Reshaping a nanobody against yeast LSm3

The surface this nanobody covers on LSm3, a U6 snRNA-associated Sm-like protein from Saccharomycetales, is made mostly of β-strands. It offers hydrophobic side chains and exposed backbone, bordered by charged residues. Structures and outcomes here are computed rather than measured, so every change in binding is a prediction.

Target: MSTIQAEQQQDQQPLDLIRFQLDEYVLVKLRGARELKGKLQGYDSHCNMVLSDAEETIYTSNEDDDSENTSEEPIVKKTAMVFVRGDSVILISPIQ

Starting nanobody: DVQLVESGGGLVQAGGSLRLSCAASGFTFSNYVMYWGRQAPGKGREWVSGINSDGSLTAYASSVKGRFTISRDNAKNTLYLQMNNLKPEDTALYYCVKVDPSPSGSLYTGNSFDYWGQGTQVTVSS

Co-folded model of the target and the binder:
Amino acid sequence: MSTIQAEQQQDQQPLDLIRFQLDEYVLVKLRGARELKGKLQGYDSHCNMVLSDAEETIYTSNEDDDSENTSEEPIVKKTAMVFVRGDSVILISPIQ
Amino acid sequence: DVQLVESGGGLVQAGGSLRLSCAASGFTFSNYVMYWGRQAPGKGREWVSGINSDGSLTAYASSVKGRFTISRDNAKNTLYLQMNNLKPEDTALYYCVKVDPSPSGSLYTGNSFDYWGQGTQVTVSS
Repeated sequence: MSTIQAEQQQDQQPLDLIRFQLDEYVLVKLRGARELKGKLQGYDSHCNMVLSDAEETIYTSNEDDDSENTSEEPIVKKTAMVFVRGDSVILISPIQ
Repeated sequence: DVQLVESGGGLVQAGGSLRLSCAASGFTFSNYVMYWGRQAPGKGREWVSGINSDGSLTAYASSVKGRFTISRDNAKNTLYLQMNNLKPEDTALYYCVKVDPSPSGSLYTGNSFDYWGQGTQVTVSS
């Protein structure tokens, strides 16, 4: 499966590729060192989307000491449903 | 003063239909993601369906997908849930929920429900 990026200008062409991920689990990278994994239930032309059975991973400040990544664990939050603003989306990719 | 008033519940036989309504006031309804949630006796609250501010995106819990339809009328400040092919397992108190955004403003998670209505009871007899 190919990786689908939230393209640079919110144009509609990348959105045509997102439809193949409907009802599949996707990884959504968000601005601010956040990721979502969840089942894609819908999206619109502005990359707003809704995920179910979702898991948000919030990477705390990696403030330069990434060599100690194991010493600072990310925050994980689970939610049954989440609506995502498209202007916060950097990347959407399938999960196998 | 935020108010959410649910109506349309009642007693119905399995296989039947009901349409729930939620009249919203005290906020700009068209700016918010809205959910329907429910709580069955002895169980925790669960989300049922959600809809974004302009109605272009909807989502459903797997247990109701294909049977329930969420909609909204922003001109009337009203949220709806059409429930078809009702089952005894759908028996619950159904709540209209105004969903606030996360602190970053990028997510509407439902885990931070700010306002729940008082609910409308749906009872499905077998």

Numbering is sequential along each chain, not by an antibody scheme. At the start, CDR1 and CDR2 gather around the target's M81 and F83, while CDR3 pairs with the backbone of its F83 and R85. Each variant is built from the best design so far and compared with it. Substitutions always refer to the binder.

The first variant is L57Y/A59Q/N111Y. The binder's L57 lies against target G42, Y43, N48, M49 and F83, its A59 against target V50 and M81, and its N111 hydrogen-bonds to target K78 and T79. The combination is predicted to be strongly harmful. No reliable complex emerges, so the damage cannot be traced to one substitution.

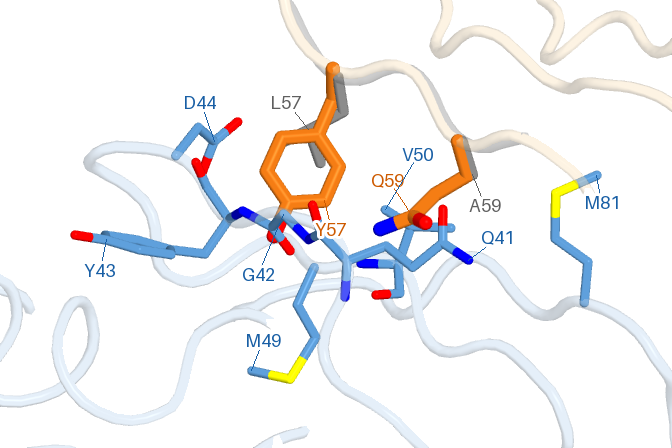
L57Y and A59Q, overlaid on the earlier pose near target Y43, V50 and M81, with old side chains gray, new ones orange and target residues blue. Each close-up shows one of several predicted models, with close polar atoms joined by dashes; the description keeps to bonds found in a majority of the models.

In S106Y/L107R/G110L, CDR3 changes where S106 pairs with the backbone of target R85, L107 packs against target L36, E56, V82 and V84, and G110 grazes target M81. The predicted effect is very harmful, and the nanobody finds no definite placement. One possible cause is arginine's charge entering a largely hydrophobic patch.

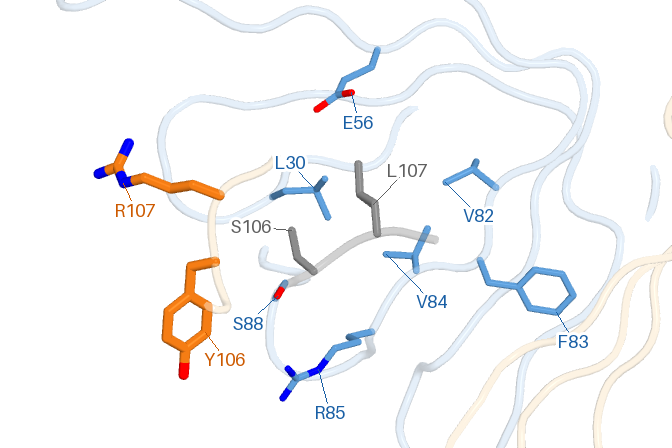
L107R and S106Y, overlaid on the earlier pose beside target V82, V84 and R85.

Next comes G50I/N52A/S106Y. In CDR2, G50 only brushes target M81 and F83, and N52 rests on that F83. In CDR3, S106 has its backbone bond to target R85. This set is predicted to be helpful and becomes the best design so far. I50 packs against target V50, M81 and F83, while A52 keeps the F83 contact. Y106 retains the backbone bond, reaches target L30, R34 and S88, and hydrogen-bonds to R34. Filling space that glycine and serine left empty probably helps, though the credit cannot be divided.

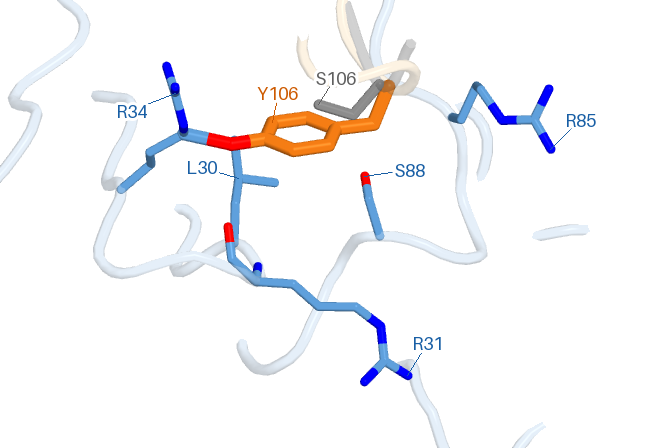
S106Y among target L30, R34, R85 and S88.

V33I/S56K/L57H alters V33, which touches target F83, S56, which now hydrogen-bonds to target D44, and L57, which spans the patch around target Y43. These substitutions are predicted to be severely harmful, leaving the binding mode uncertain. Histidine may be too polar to replace this leucine.

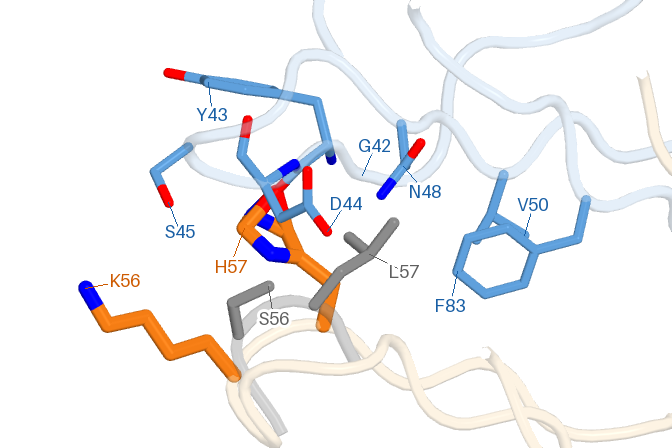
L57H and S56K near target Y43, D44 and F83.

With V33I/Y106W/Y108Q, the residues replaced are V33 on target F83, Y106 beside target L30 and R34, and Y108, which packs on target F83 and R85 and pairs with the F83 backbone. The prediction is that this is harmful. I33 keeps its contact, but W106 loses the R34 hydrogen bond and shifts toward target V82 and V84, while Q108 touches only target T79. Backbone pairing passes to binder G105 and T109, suggesting a rearranged loop that these side chains fit less well.

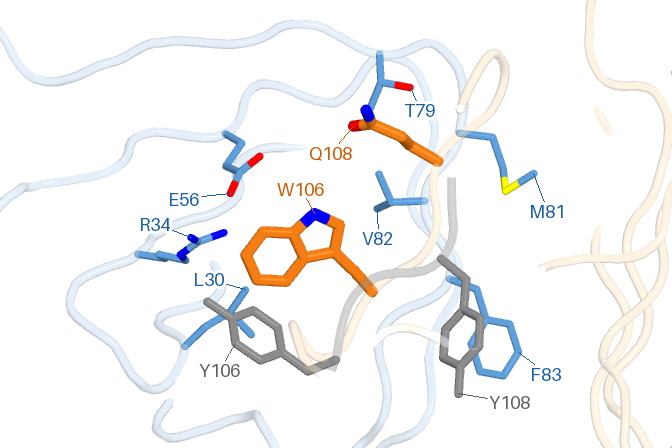
Y106W and Y108Q with target L30, R34, T79 and F83.

Y35P/S56A/A59S replaces Y35 on target M81, S56 at target D44, and A59 against target Q41 and V50. Together they are predicted to be harmful. P35 and A56 make no lasting contact, and S59 keeps only target V50. Besides thinning the interface, the proline may disturb the binder strand that carries it.

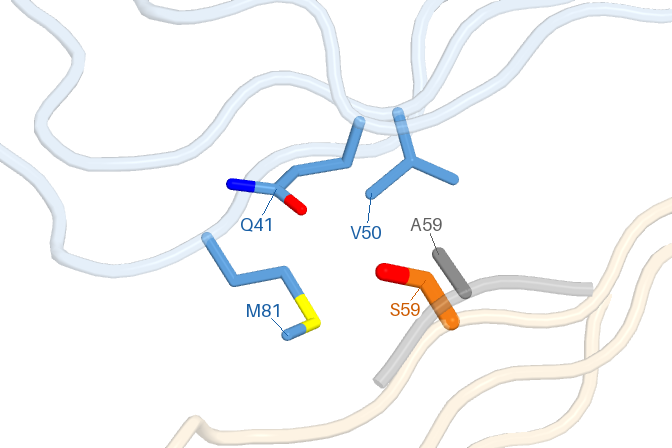
A59S near target Q41, V50 and M81.

Y35W/S56R/Y108I revisits Y35 on target M81 and S56 at target D44, along with Y108 on target F83 and R85. The variant is predicted to be harmless, ranking about level, and is not carried forward. W35 still covers M81, but R56 finds no steady partner and I108 only skims target V82. The contacts do not explain the tie, though it suggests that the D44 bond and the tyrosine at 108 are dispensable.

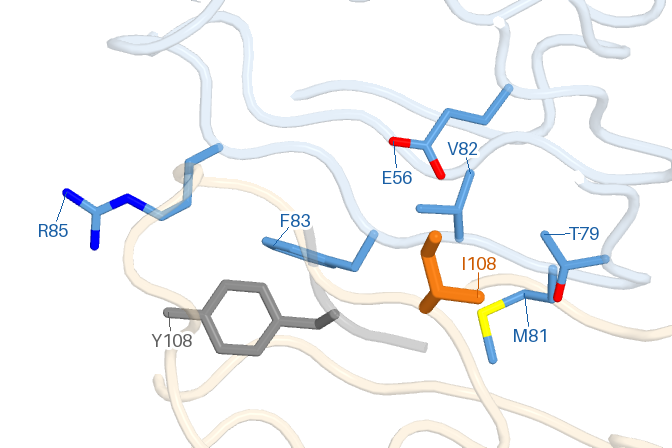
Y108I near target V82, F83 and R85.

In L57D/Y106M, the binder gives up the leucine covering the target's Y43 patch and the tyrosine bonded to target R34. The pair is predicted to be highly harmful, with no trustworthy docking. Aspartate is the likelier culprit, since it would put a negative charge in a packed site next to target D44.

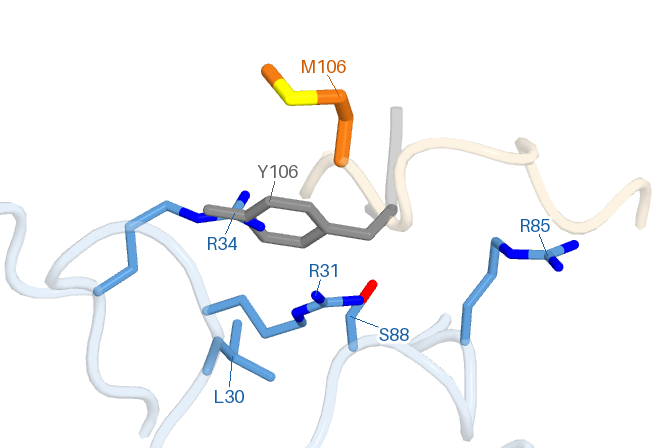
Y106M near target L30, R34 and S88.

Y35W/A59R/G105I changes Y35 on target M81, A59 on target Q41 and V50, and G105, which lightly touches target R85. Here the predicted result is markedly harmful, and the complex is unresolved. Because W35 was tolerated earlier, suspicion falls on crowding by R59 or I105.

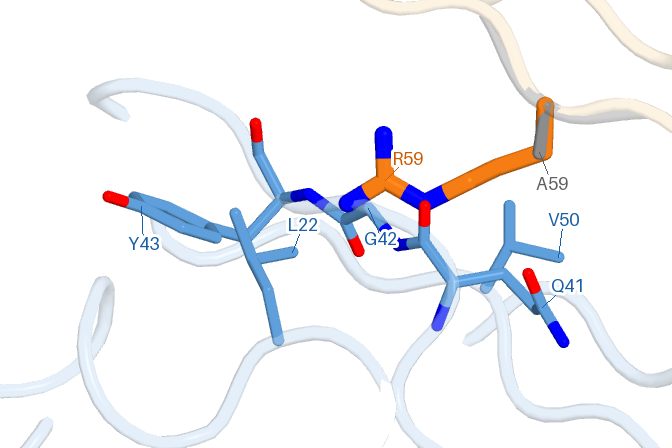
A59R, overlaid on the earlier pose near target Q41, Y43 and V50.

Y106I/Y108H swaps the CDR3 tyrosines, one by target L30 and R34, the other on target F83 and R85. This is predicted to be harmless but no gain, so the best design so far stays. I106 packs against target L30, L36, E56 and V82, and H108 hydrogen-bonds to target E56. Binder G105 and T109 pair with the backbone of target R85 and M81. The loop appears able to shift along the strand, with new contacts offsetting those lost.

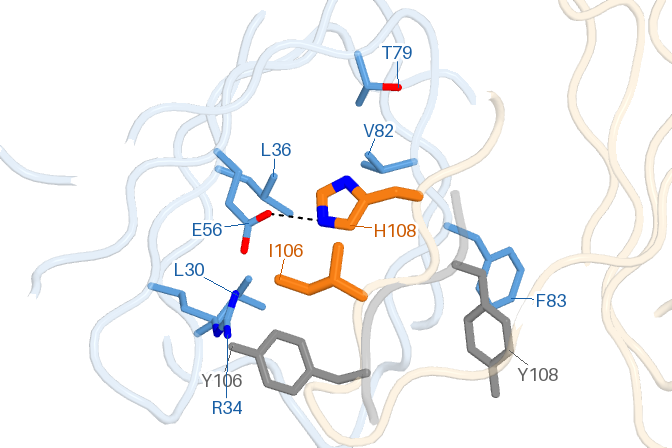
Y106I and Y108H with target L30, L36, E56 and V82.

Y35Q/L57S/L107W acts on Y35 at target M81, L57 at the target's Y43 patch, and L107 among target L30, E56, V82 and V84. It is predicted to be very harmful, and no arrangement is convincing. The smaller polar residues may strip away packing, or tryptophan may overfill its site.

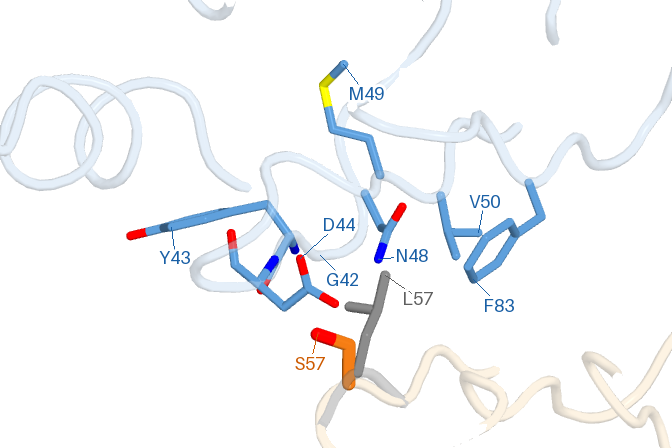
L57S, overlaid on the earlier pose near target Y43, M49 and F83.

I50P/L57F/Y106W involves I50 on target V50, M81 and F83, the broadly packed L57, and Y106 by target R34. The change is predicted to be harmless, with no real advantage, and is set aside. F57 keeps all the leucine's partners, P50 loses target F83, and W106 lies against target R31, R85 and S88. Binder W47 gains a hydrogen bond to the target's A80 backbone as S56 loses its own to target D44. Position 57 seems to accept a larger side chain if it stays nonpolar.

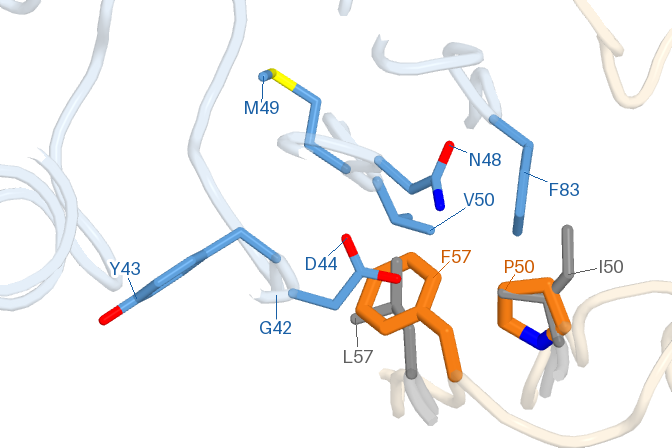
L57F and I50P near target Y43, V50 and F83.

In I50W/D54F/A59I, I50 and A59 both start against target V50, whereas D54 has no consistent contact. The trio is predicted to be strongly harmful and yields no dependable model of the complex. Enlarging both residues at that valine may push the surfaces apart.

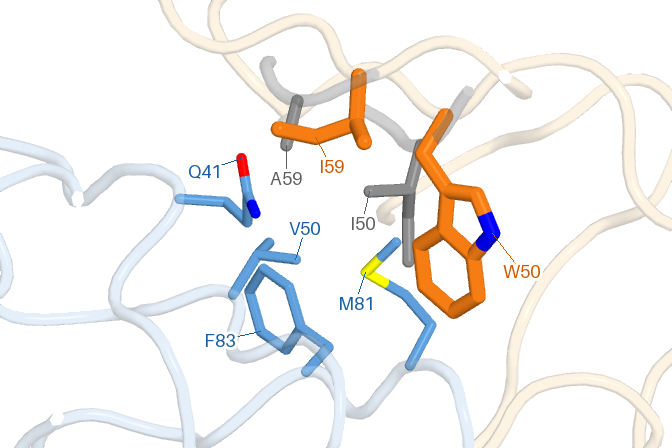
I50W and A59I with target Q41, V50, M81 and F83.

I50G/Y106D/L107F removes the isoleucine on target V50, M81 and F83, the tyrosine at target L30 and R34, and the leucine on target V82 and V84. A harmful effect is predicted. F107 preserves its patch and adds target L36, but G50 hardly reaches target F83, and D106 keeps only target R85 and S88. Binder L57 also loses target D44, and binder K65 loses its links to target D23 and Q41. Reduced packing at 50 and 106 plausibly loosens the wider interface.

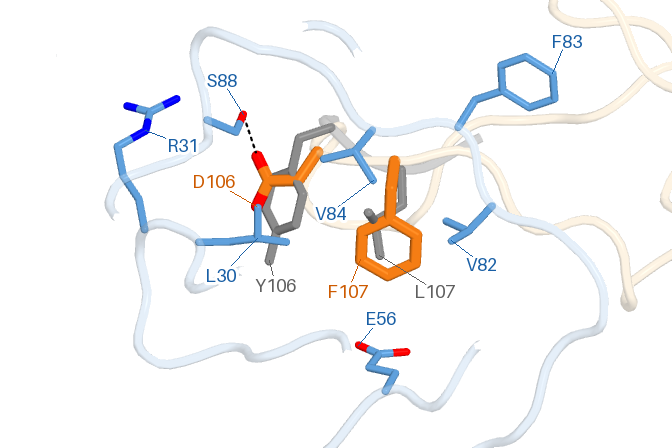
Y106D and L107F near target L30, V82, V84 and S88.

S104D/Y106K/T109Y changes S104, just within reach of target R34, Y106, bonded to that arginine, and T109, on target V82. These are predicted to be harmless overall, an even result that is not kept. D104 forms a salt bridge with target R34, and Y109 hydrogen-bonds to target E56 and K77, but K106 leaves target L30 and R34. Gains and losses may cancel.

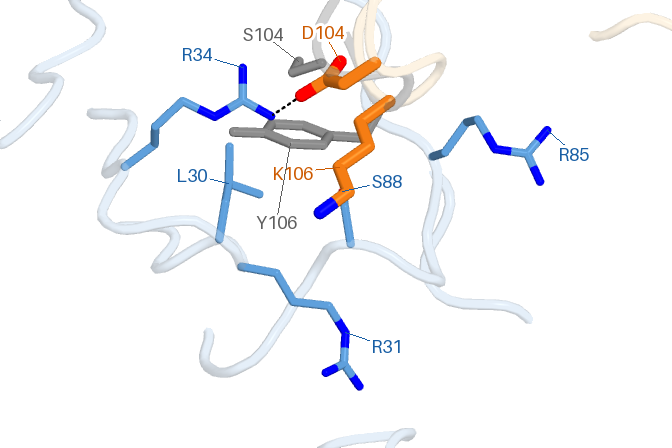
Y106K and S104D near target R31, R34 and S88.

G105D/T109W replaces G105, in slight contact with target R85, and T109, against target V82. The substitutions are predicted to be helpful, giving a new best design so far. D105 makes salt bridges with target R31 and R34 and pairs with the R85 backbone. W109 packs on target A80 and M81 and pairs with the M81 backbone. Between them, Y106 moves onto target V82 and V84, and L107 takes over the pairing with target F83. Matching charge at one end and hydrophobic cover at the other probably steady the shifted loop, although neither is tested alone.

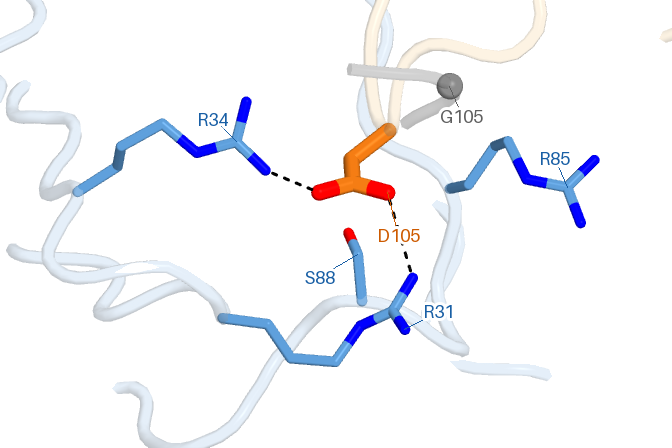
G105D among target R31, R34, R85 and S88.

I50W/L107R/W109Q changes I50 on target V50, M81 and F83, L107 on target F83, and W109 on target A80 and M81. The outcome is predicted to be severely harmful, without a settled binding mode. W50 and R107 each appeared in an earlier collapse, suggesting that this hydrophobic center resists excess bulk or charge.

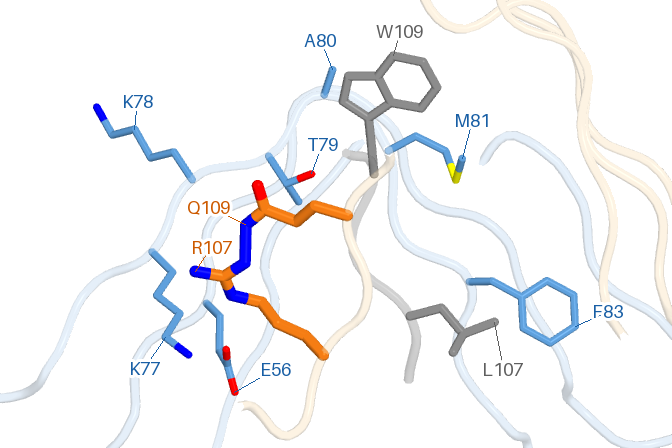
L107R and W109Q, overlaid on the earlier pose near target A80, M81 and F83.

The best design overall carries G50I/N52A/G105D/S106Y/T109W. It is predicted to bind far better than the starting nanobody, with moderate confidence in the modelled interface.

Final nanobody: DVQLVESGGGLVQAGGSLRLSCAASGFTFSNYVMYWGRQAPGKGREWVSIIASDGSLTAYASSVKGRFTISRDNAKNTLYLQMNNLKPEDTALYYCVKVDPSPSDYLYWGNSFDYWGQGTQVTVSS

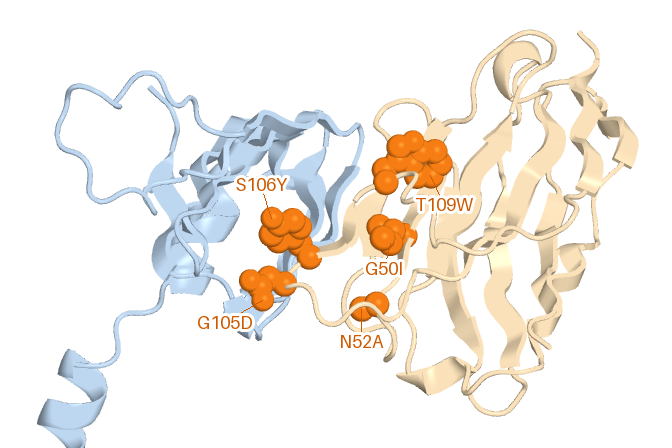
The whole final complex, with the target pale blue, the binder pale orange and side chains that differ from the start as orange spheres.

The predictions favor hydrophobic cover over the target's V50, M81 and F83, supplied by binder V33, W47, I50, L107 and W109. They favor leucine or phenylalanine at binder position 57 and a small alanine at 59. In CDR3, they favor backbone pairing with target M81, F83 and R85, and an acidic residue at 105 facing target R31 and R34. Tyrosines at 106 and 108 add packing and hydrogen bonds, though both positions tolerate alternatives.

The choices to avoid are polar or charged residues at binder position 57, larger ones at 59, tryptophan or glycine at 50, and arginine or tryptophan at 107. Each was tried alongside other substitutions, so these cautions are inferences from the predicted patterns.